Changing a two-helix minibinder against an actinomycete ester cyclase

The binder covers a surface of the ester cyclase made mostly of beta strands. Its middle is largely hydrophobic, while acidic loops and arginine side chains lie around the edges. The binder, 64 residues long, lays two helices across it.

Target sequence: MARLVRAGELEVSGEDQAEAATYFDTEKFRFHGADGFESDFAGLTAYFASVREAFDDRAIRRGIVVAEDDHLACQTWIEGTFAREFTQSPVGPLPPNGKRVVFDLINIFRFDDRGRLVEEWVRNDSRSLLRQLGAEGS

Starting binder sequence: SESEEAMEFLRMLMRIFARLAERLERLDPDDPEDREERARLMLSMQQLFFMMRDVAREYEELNS

The two are predicted to dock like this:
């Protein structure tokens, strides 16, 4: 749990990326996001870089956490102020709107025998997210 | 498809729930230490239920 929390904080902040990588099996890691997004570790790293480029005052928080064997399910909120173009939004590049945006997520993480992240699945409320990003019409 | 991905995610949550239920069943409700662990498992199962409910709503919306 402590490693998962630290890894998420580093990816959202952009600090200590060498440390962040130590929490993953970077060769085996696979990410299964919403809206058909699938990636390896490098792809997830690039995605978080696009989030940092688009959003100021970023924070990550966890809610409910349930662990069983090598899996962990949790609620996650990632938030930030939408201040610059978000090139990897769910619908491609989007111009900023200056609003506080909350990524409201449910994650499942899988770990190896050494406690490293090897797989992650994410679901989100895509309608809510697109509305916050200004990508859905009224 | 997003609908299939949501259903797979829901199945993973359900498997976690089932394993917690199996652990709960193995504990002795009359043993004080087991009673505490049973309470933690029941809370975890309740919390997991809310996550499953949210994913199930997503699945229904994707199929509407």
């Amino acid at each position: 749990m402590a490693r998962l929390v630290r890894a998420g904080e580093l990816e959202v902040s952009g600090e200590d990326q060498a440390e962040a990588a130590t929490y993953f099996d970077t060769e085996k890691f696979r990410f299964h996001g919403a809206d058909g997004f699938e990636s390896d570790f490098a792809g997830l790293t690039a995605y978080f870089a696009s989030v940092r480029e688009a959003f100021d005052d970023r924070a990550i928080r966890r809610g409910i956490v349930v662990a069983e064997d090598d899996h962990l399910a949790c609620q996650t909120w990632i938030e930030g102020t939408f201040a610059r173009e978000f090139t990897q939004s769910p619908v491609g590049p989007l111009p900023p709107n200056g609003k506080r945006v909350v990524f409201d997520l449910i994650n499942i993480f899988r770990f190896d025998d050494r406690g490293r992240l090897v797989e992650e699945w994410v679901r989100n409320d895509s309608r809510s997210l697109l509305r916050q990003l200004g990508a859905e019409g009224s | 498809s997003e609908s299939e991905e949501a259903m797979e995610f829901l199945r993973m949550l359900m498997r976690i729930f089932a394993r917690l239920a199996e652990r709960l069943e193995r504990l002795d409700p009359d043993d004080p230490e087991d009673r505490e662990e049973r309470a933690r498992l029941m809370l975890s199962m309740q919390q997991l239920f809310f996550m499953m409910r949210d994913v199930a709503r997503e699945y229904e919306e994707l199929n509407s």

All structures here are computed, and each effect on binding is a judgment drawn from the predicted interface, with nothing measured. Each mutant is made from the best design so far and compared with it. Changes always refer to binder residues.

1. The first mutant combines E2D and L20T, both in helix 1. E2 hydrogen bonds to the target backbone at D35 and G36 and forms a salt bridge with R123, while L20 rests against the target's E68. The mutant is expected to be a weaker binder, so the starting design stays. The binder sits differently, with D2 making no lasting contact and T20 only grazing I64 and Q75. Both side chains are shorter and may fall short of their former partners, but their effects cannot be separated.

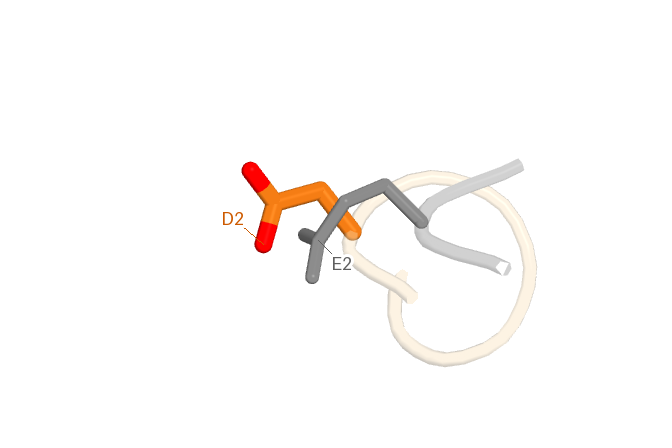
E2D, with the old binder laid onto the new pose and no target residue near enough to draw; close-ups show old side chains in gray, new ones in orange and target residues in blue. Here and below, any dashes link polar atoms that lie close in one sampled model; the discussion ignores those that don't recur across predictions.

2. L20F is paired with S44D. L20 lies against the target's E68, and S44, in helix 2, against V66. A much weaker binder is expected, and neither change is kept. F20 now leans on V66, D44 has no stable partner, and the binder's R15 gains a salt bridge with E68. Placing a carboxylate beside a hydrophobic valine is a plausible cost, though the bulkier F20 may contribute.

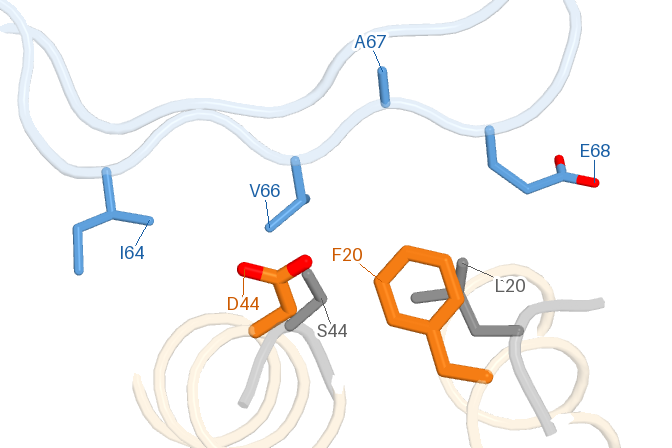
L20F and S44D, with target residues I64, V66, A67 and E68.

3. E2Q removes the charge that pairs with the target's R123, and Q47V shortens a helix 2 side chain that lies against I64. This mutant is expected to bind far more weakly and is dropped. Its position on the target is too uncertain for new contacts to be read. Glutamine cannot form the salt bridge, and beta-branched valine is less suited to a helix, so either could matter.

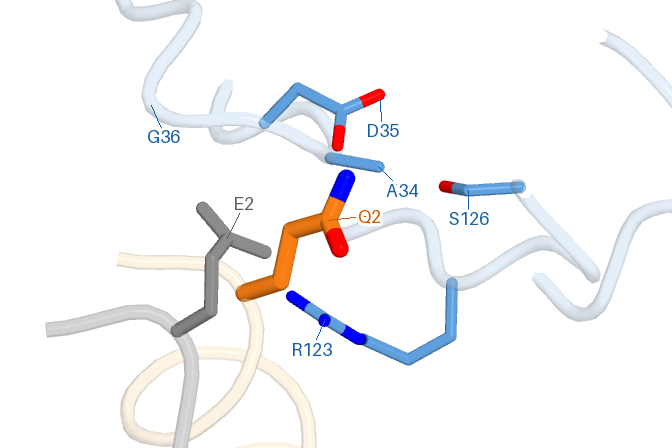
E2Q laid onto the earlier design's pose, with target residues A34, D35, G36, R123 and S126.

4. F9K and M12R alter the middle of helix 1. F9 nestles among the target's I106, N107, I108, W121, V122 and R123, and M12 covers I108 and W121. The expectation is a far weaker binder, and both changes are discarded. No reliable placement emerges. Positive charges would be costly to bury on this hydrophobic patch, especially near R123, which probably explains the loss.

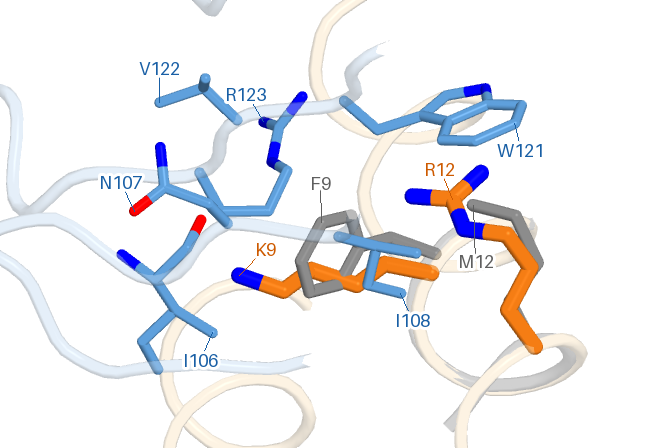
F9K and M12R laid onto the earlier design's pose, with target residues I106, N107, I108, W121, V122 and R123.

5. Next come L13Y in helix 1 and D54E in helix 2. L13 touches the target's I108, and D54 only brushes I106. Together they are expected to give a weaker binder and are not retained. In an altered pose, Y13 contacts both I106 and I108, while E54 finds no lasting partner. The larger ring may push the helix out of position, although this pair alone cannot show that.

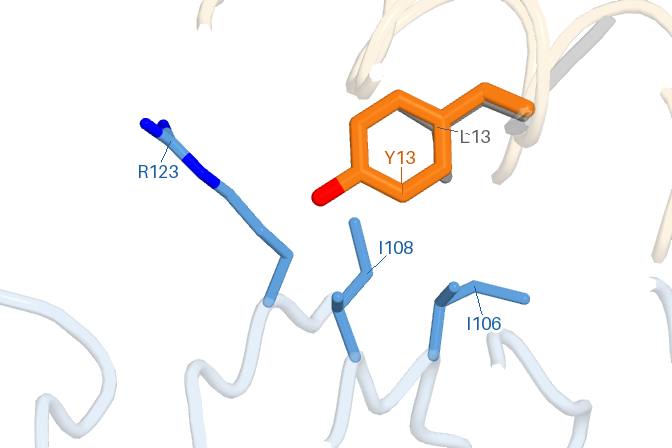
L13Y, with the old binder laid onto the new pose, beside target residues I106, I108 and R123.

6. L20I reshapes the side chain resting on the target's E68, and L48Y enlarges a helix 2 residue that lightly touches V66 and A73. The mutant is set aside, as it is expected to be a much weaker binder. The prediction does not settle on a pose. Tyrosine may be too large for the space at position 48, and isoleucine's branching may also disturb the fit.

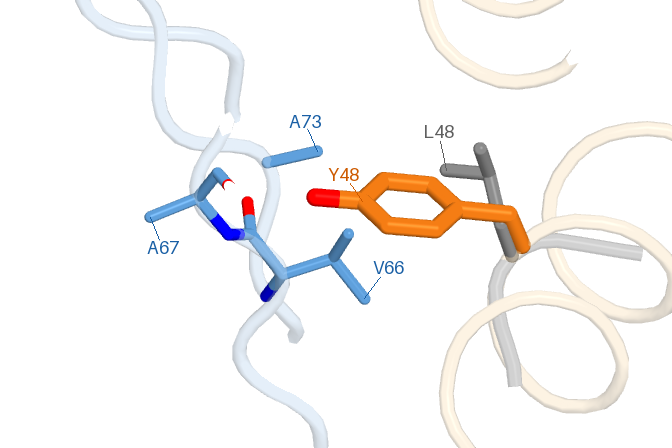
L48Y laid onto the earlier design's pose, with target residues V66, A67 and A73.

7. I16M is a single change in helix 1, where I16 makes only glancing contact with the target's V66, E68, H71 and A73. It is expected to make a far weaker binder, so isoleucine stays. M16 presses against I64, V66, A73 and C74, but with the binder in a different pose. The shape of isoleucine may suit the original arrangement better than a longer, flexible chain. Closer contact at one residue does not guarantee a better interface.

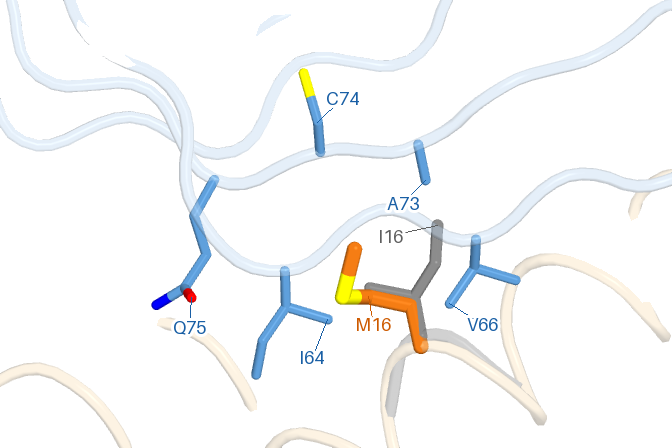
I16M, with the old binder laid onto the new pose, beside target residues I64, V66, A73, C74 and Q75.

8. I16T and L20H put more polar residues on successive turns of helix 1. I16 skims the target around V66 and A73, and L20 lies on E68. Binding is expected to be much weaker, and the pair is rejected. The binder moves, so that H20 hydrogen bonds to the backbone of the target's V91 and T16 grazes that same residue. Losing hydrophobic surface on this face may leave too little to hold the helix in its former place.

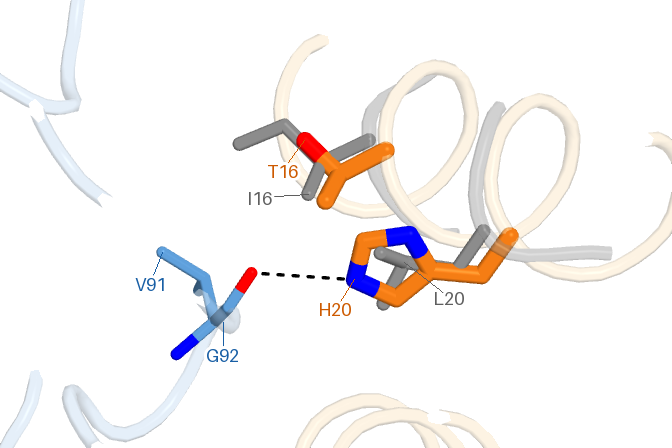
L20H and I16T, with the old binder laid onto the new pose, beside target residues V91 and G92.

9. Q46G removes a helix 2 side chain that has no persistent contact with the target. The result is expected to be a much weaker binder, and Q46 is retained. G46 has no lasting contact either, yet the pose changes. The contacts do not explain this. Glycine tends to destabilize helices, so the cost may lie in the binder's own fold.

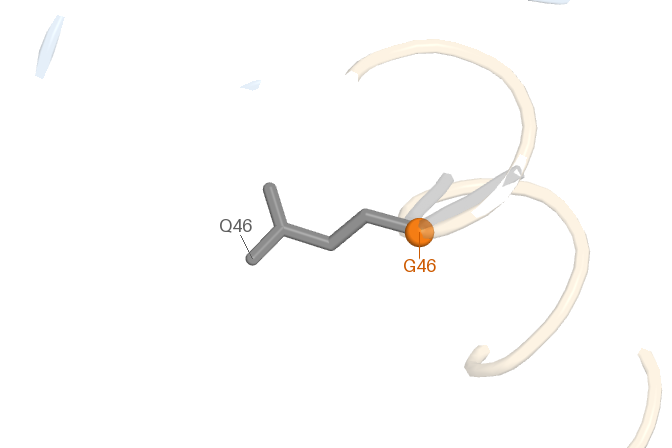
Q46G, with the old binder laid onto the new pose and no target residue near enough to draw.

10. E5Y and L48F add an aromatic ring to each helix. E5 forms a salt bridge with the target's R123 while lying near the like-charged E38, and L48 just reaches V66 and A73. This combination is expected to be a far weaker binder and goes no further. Its pose is uncertain. As in mutant 6, a ring at position 48 may crowd the interface, but the tyrosine at position 5 could equally be responsible.

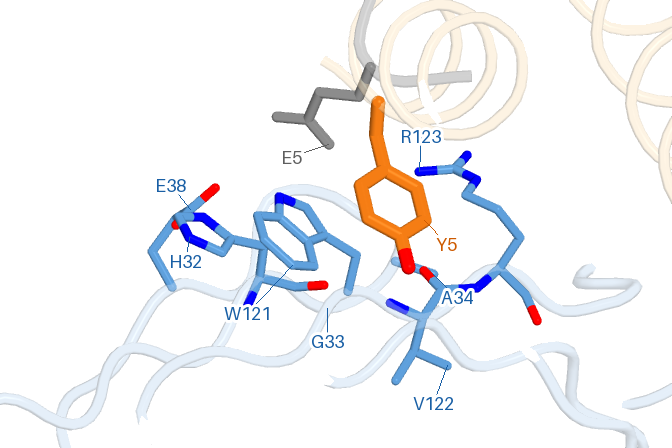
E5Y laid onto the earlier design's pose, with target residues H32, G33, A34, E38, W121, V122 and R123.

11. L13Y now appears alone, replacing the leucine that touches the target's I108. Expected to be a weaker binder, this mutant is also left behind. Y13 reaches I106, I108 and R123, and the pose again shifts. The tyrosine is therefore enough to cause a loss like that of mutant 5, without D54E. A smaller aliphatic side chain probably lets the helix seat better here.

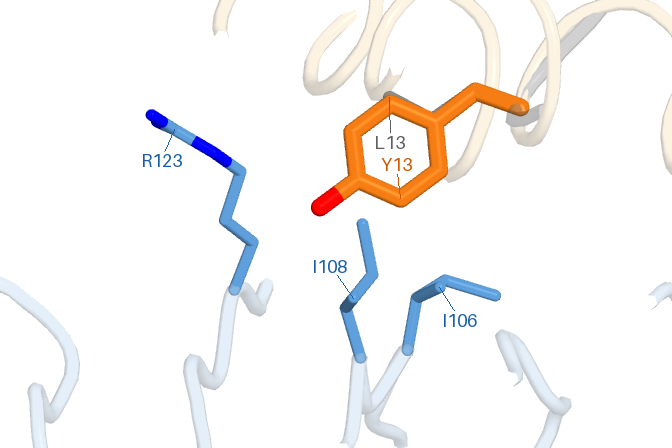
L13Y as a single change, with the old binder laid onto the new pose, beside target residues I106, I108 and R123.

12. E2Q and E58D affect glutamates in helix 1 and helix 2 that both form salt bridges with the target's R123. E2 also hydrogen bonds to the backbone of D35 and G36. A weaker binder is expected, so both glutamates remain. Neither Q2 nor D58 holds a contact, and the binder's S44 loses touch with V66. Glutamine lacks the charge and aspartate probably lacks the reach to hold R123, though the share of each is unknown.

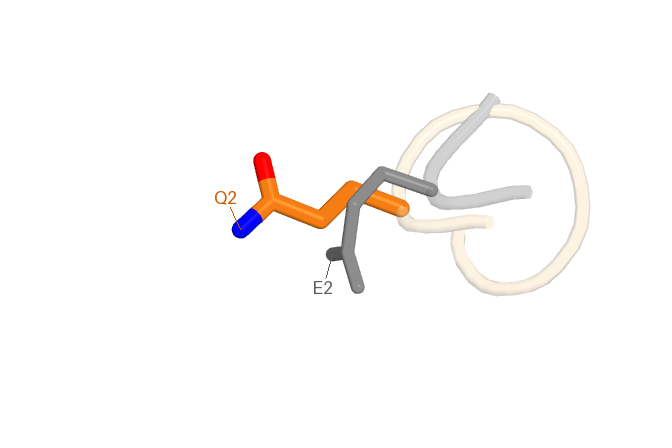
E2Q, with the old binder laid onto the new pose and no target residue near enough to draw.

13. L48R puts a long, charged side chain where leucine lightly meets the target's V66 and A73. The mutant is expected to be a weaker binder and is not adopted. R48 forms a salt bridge with the target's D104 and lies against I106, in a different pose. The new ion pair apparently does not make up for the rearrangement. With the tyrosine and phenylalanine mutants, this suggests limited room at position 48.

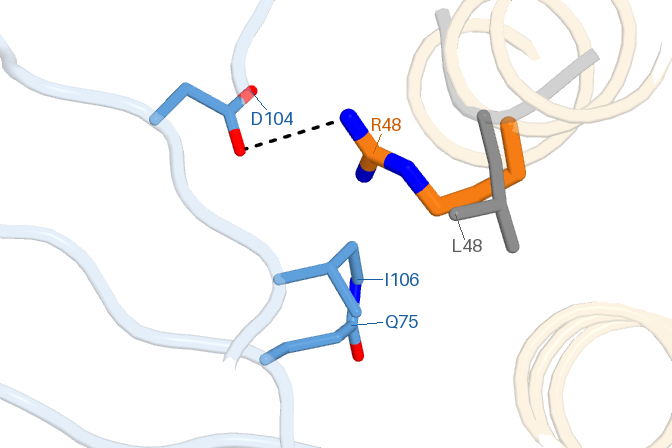
L48R, with the old binder laid onto the new pose, beside target residues Q75, D104 and I106.

14. E5S and F9H are made together in helix 1. E5 pairs with the target's R123 near E38, and F9 fills the patch formed by I106 through I108 and W121 through R123. The mutant is expected to bind about as well as the best design so far, which stays in place. The pose differs and S5 has no lasting contact, but H9 lies on I108 and W121 and hydrogen bonds to R123. Unlike the lysine of mutant 4, histidine keeps a flat ring and can be neutral. Serine may also trade the lost salt bridge for less repulsion from E38.

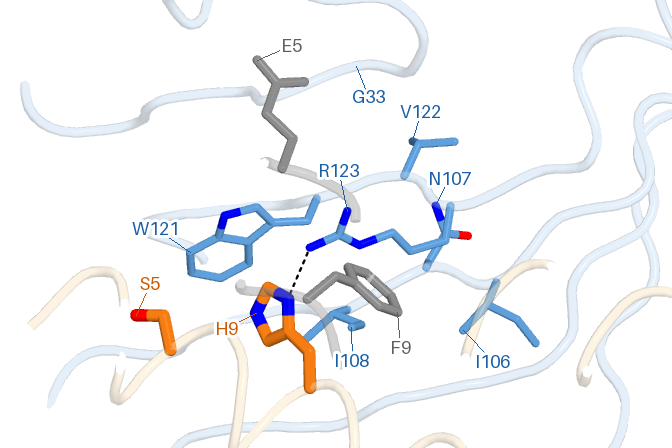
F9H and E5S, with target residues G33, I106, N107, I108, W121, V122 and R123.

15. R19M and R23Q neutralize neighboring arginines in helix 1. R19 lies against the target's E68 and D69 and forms salt bridges with both, while R23 pairs with E68. The expected result is a much weaker binder, and the changes are dropped. No dependable pose is found. Neither new residue can balance the acidic patch, so this end of the helix probably loses its anchor.

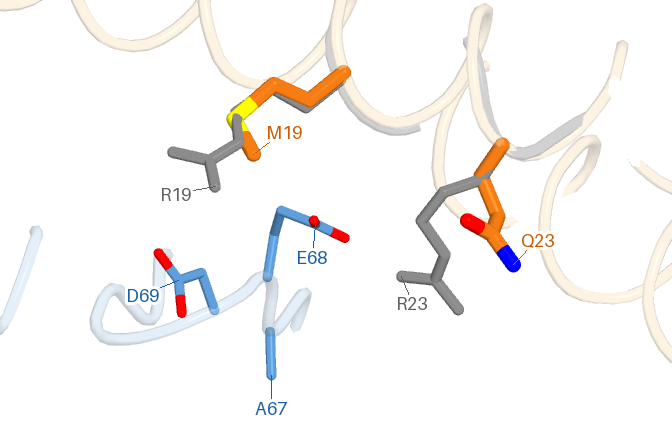
R19M and R23Q laid onto the earlier design's pose, with target residues A67, E68 and D69.

16. E5Y returns, this time with M12I. E5 pairs with the target's R123, and M12 covers I108 and W121. This mutant is expected to be a far weaker binder and is not kept. Y5 hydrogen bonds to the backbone of the target's H32 and lies against H32, G33 and R123. I12 keeps the methionine's partners, and the binder's I16 settles against H71. However, E2 loses its salt bridge with R123 and its hydrogen bonds to D35 and G36. The ring may displace E2, which would fit the milder result with serine at position 5, but M12I cannot be cleared of blame.

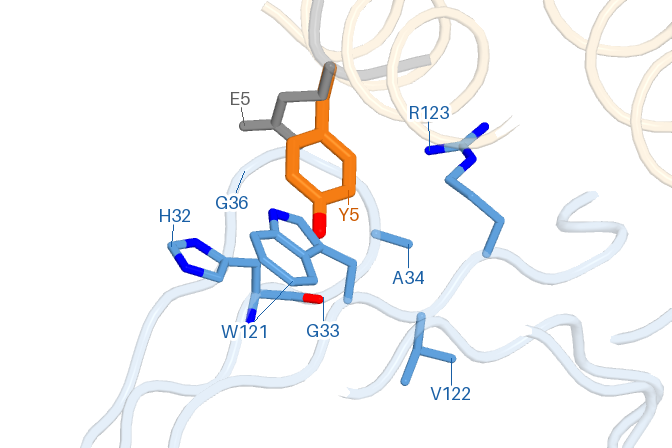
E5Y, with target residues H32, G33, A34, G36, W121, V122 and R123.

17. R23K in helix 1 is combined with E61Y near the end of helix 2. R23 forms a salt bridge with the target's E68, and E61 only grazes R127. The mutant is expected to be a stronger binder and becomes the best design so far, carrying both changes forward. K23 preserves the salt bridge, while Y61 rests against R127. An aromatic face suits arginine's flat, charged group, making this a plausible source of the gain, though neither change is tested alone.

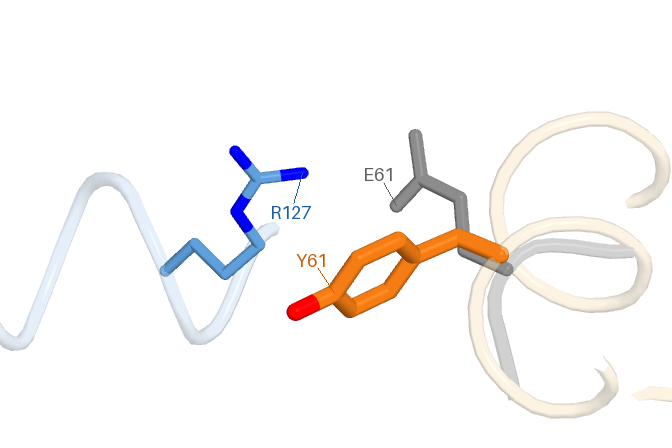
E61Y, with target residue R127.

18. M51L is added to the design carrying R23K and E61Y. In that design, M51 in helix 2 sits against the target's I64, A73, C74 and I106. A much stronger binder is expected, and the change is kept. L51 touches the same residues, so the contacts alone do not explain the gain. Leucine is less flexible than methionine and favors helices, so it may fill this hydrophobic spot at less cost in lost motion.

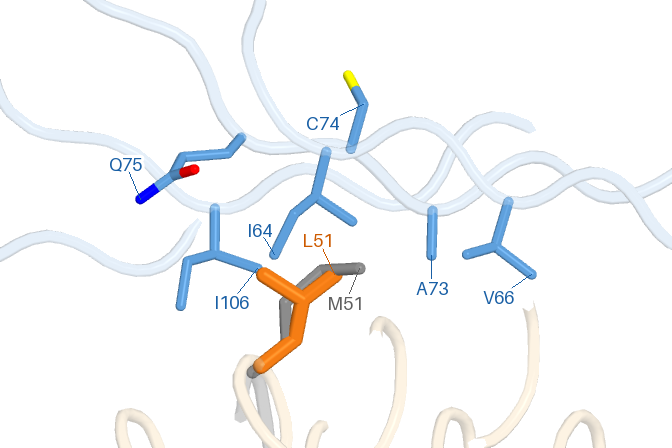
M51L, with target residues I64, V66, A73, C74, Q75 and I106.

The best design overall carries R23K, M51L and E61Y. It has a confidently predicted interface and is expected to be a much stronger binder than the starting design.

Final binder sequence: SESEEAMEFLRMLMRIFARLAEKLERLDPDDPEDREERARLMLSMQQLFFLMRDVAREYEYLNS

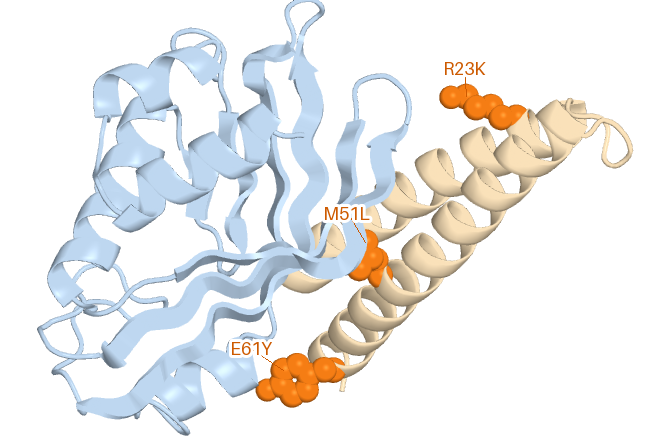
The whole final complex, with the target in pale blue, the binder in pale orange and the side chains that differ from the start as orange spheres.

On this target, the predictions favor a closely fitted hydrophobic center. The binder's F9, M12 and L13 cover the patch around the target's I108 and W121, and position 9 appears to need a ring, with histidine tolerated alongside E5S. Leucine at binder position 51, against I64, A73, C74 and I106, is the clearest single improvement. The predictions also favor keeping the aliphatic I16, L20 and L48, although the evidence at position 20 comes only from paired changes.

Around that center, they favor matching charges. The binder's R19 and a lysine or arginine at position 23 meet the target's E68 and D69. Glutamates at positions 2 and 58 hold the target's R123, joined by a seemingly more dispensable E5. Tyrosine at position 61 against R127, introduced together with R23K, belongs to the favored design.

The predictions argue against charges on the hydrophobic patch, larger side chains at binder positions 13 and 48, methionine at 16, glycine within helix 2 and probably tyrosine at 5. They also give little reason to pursue a new contact that comes with the whole binder shifting out of place.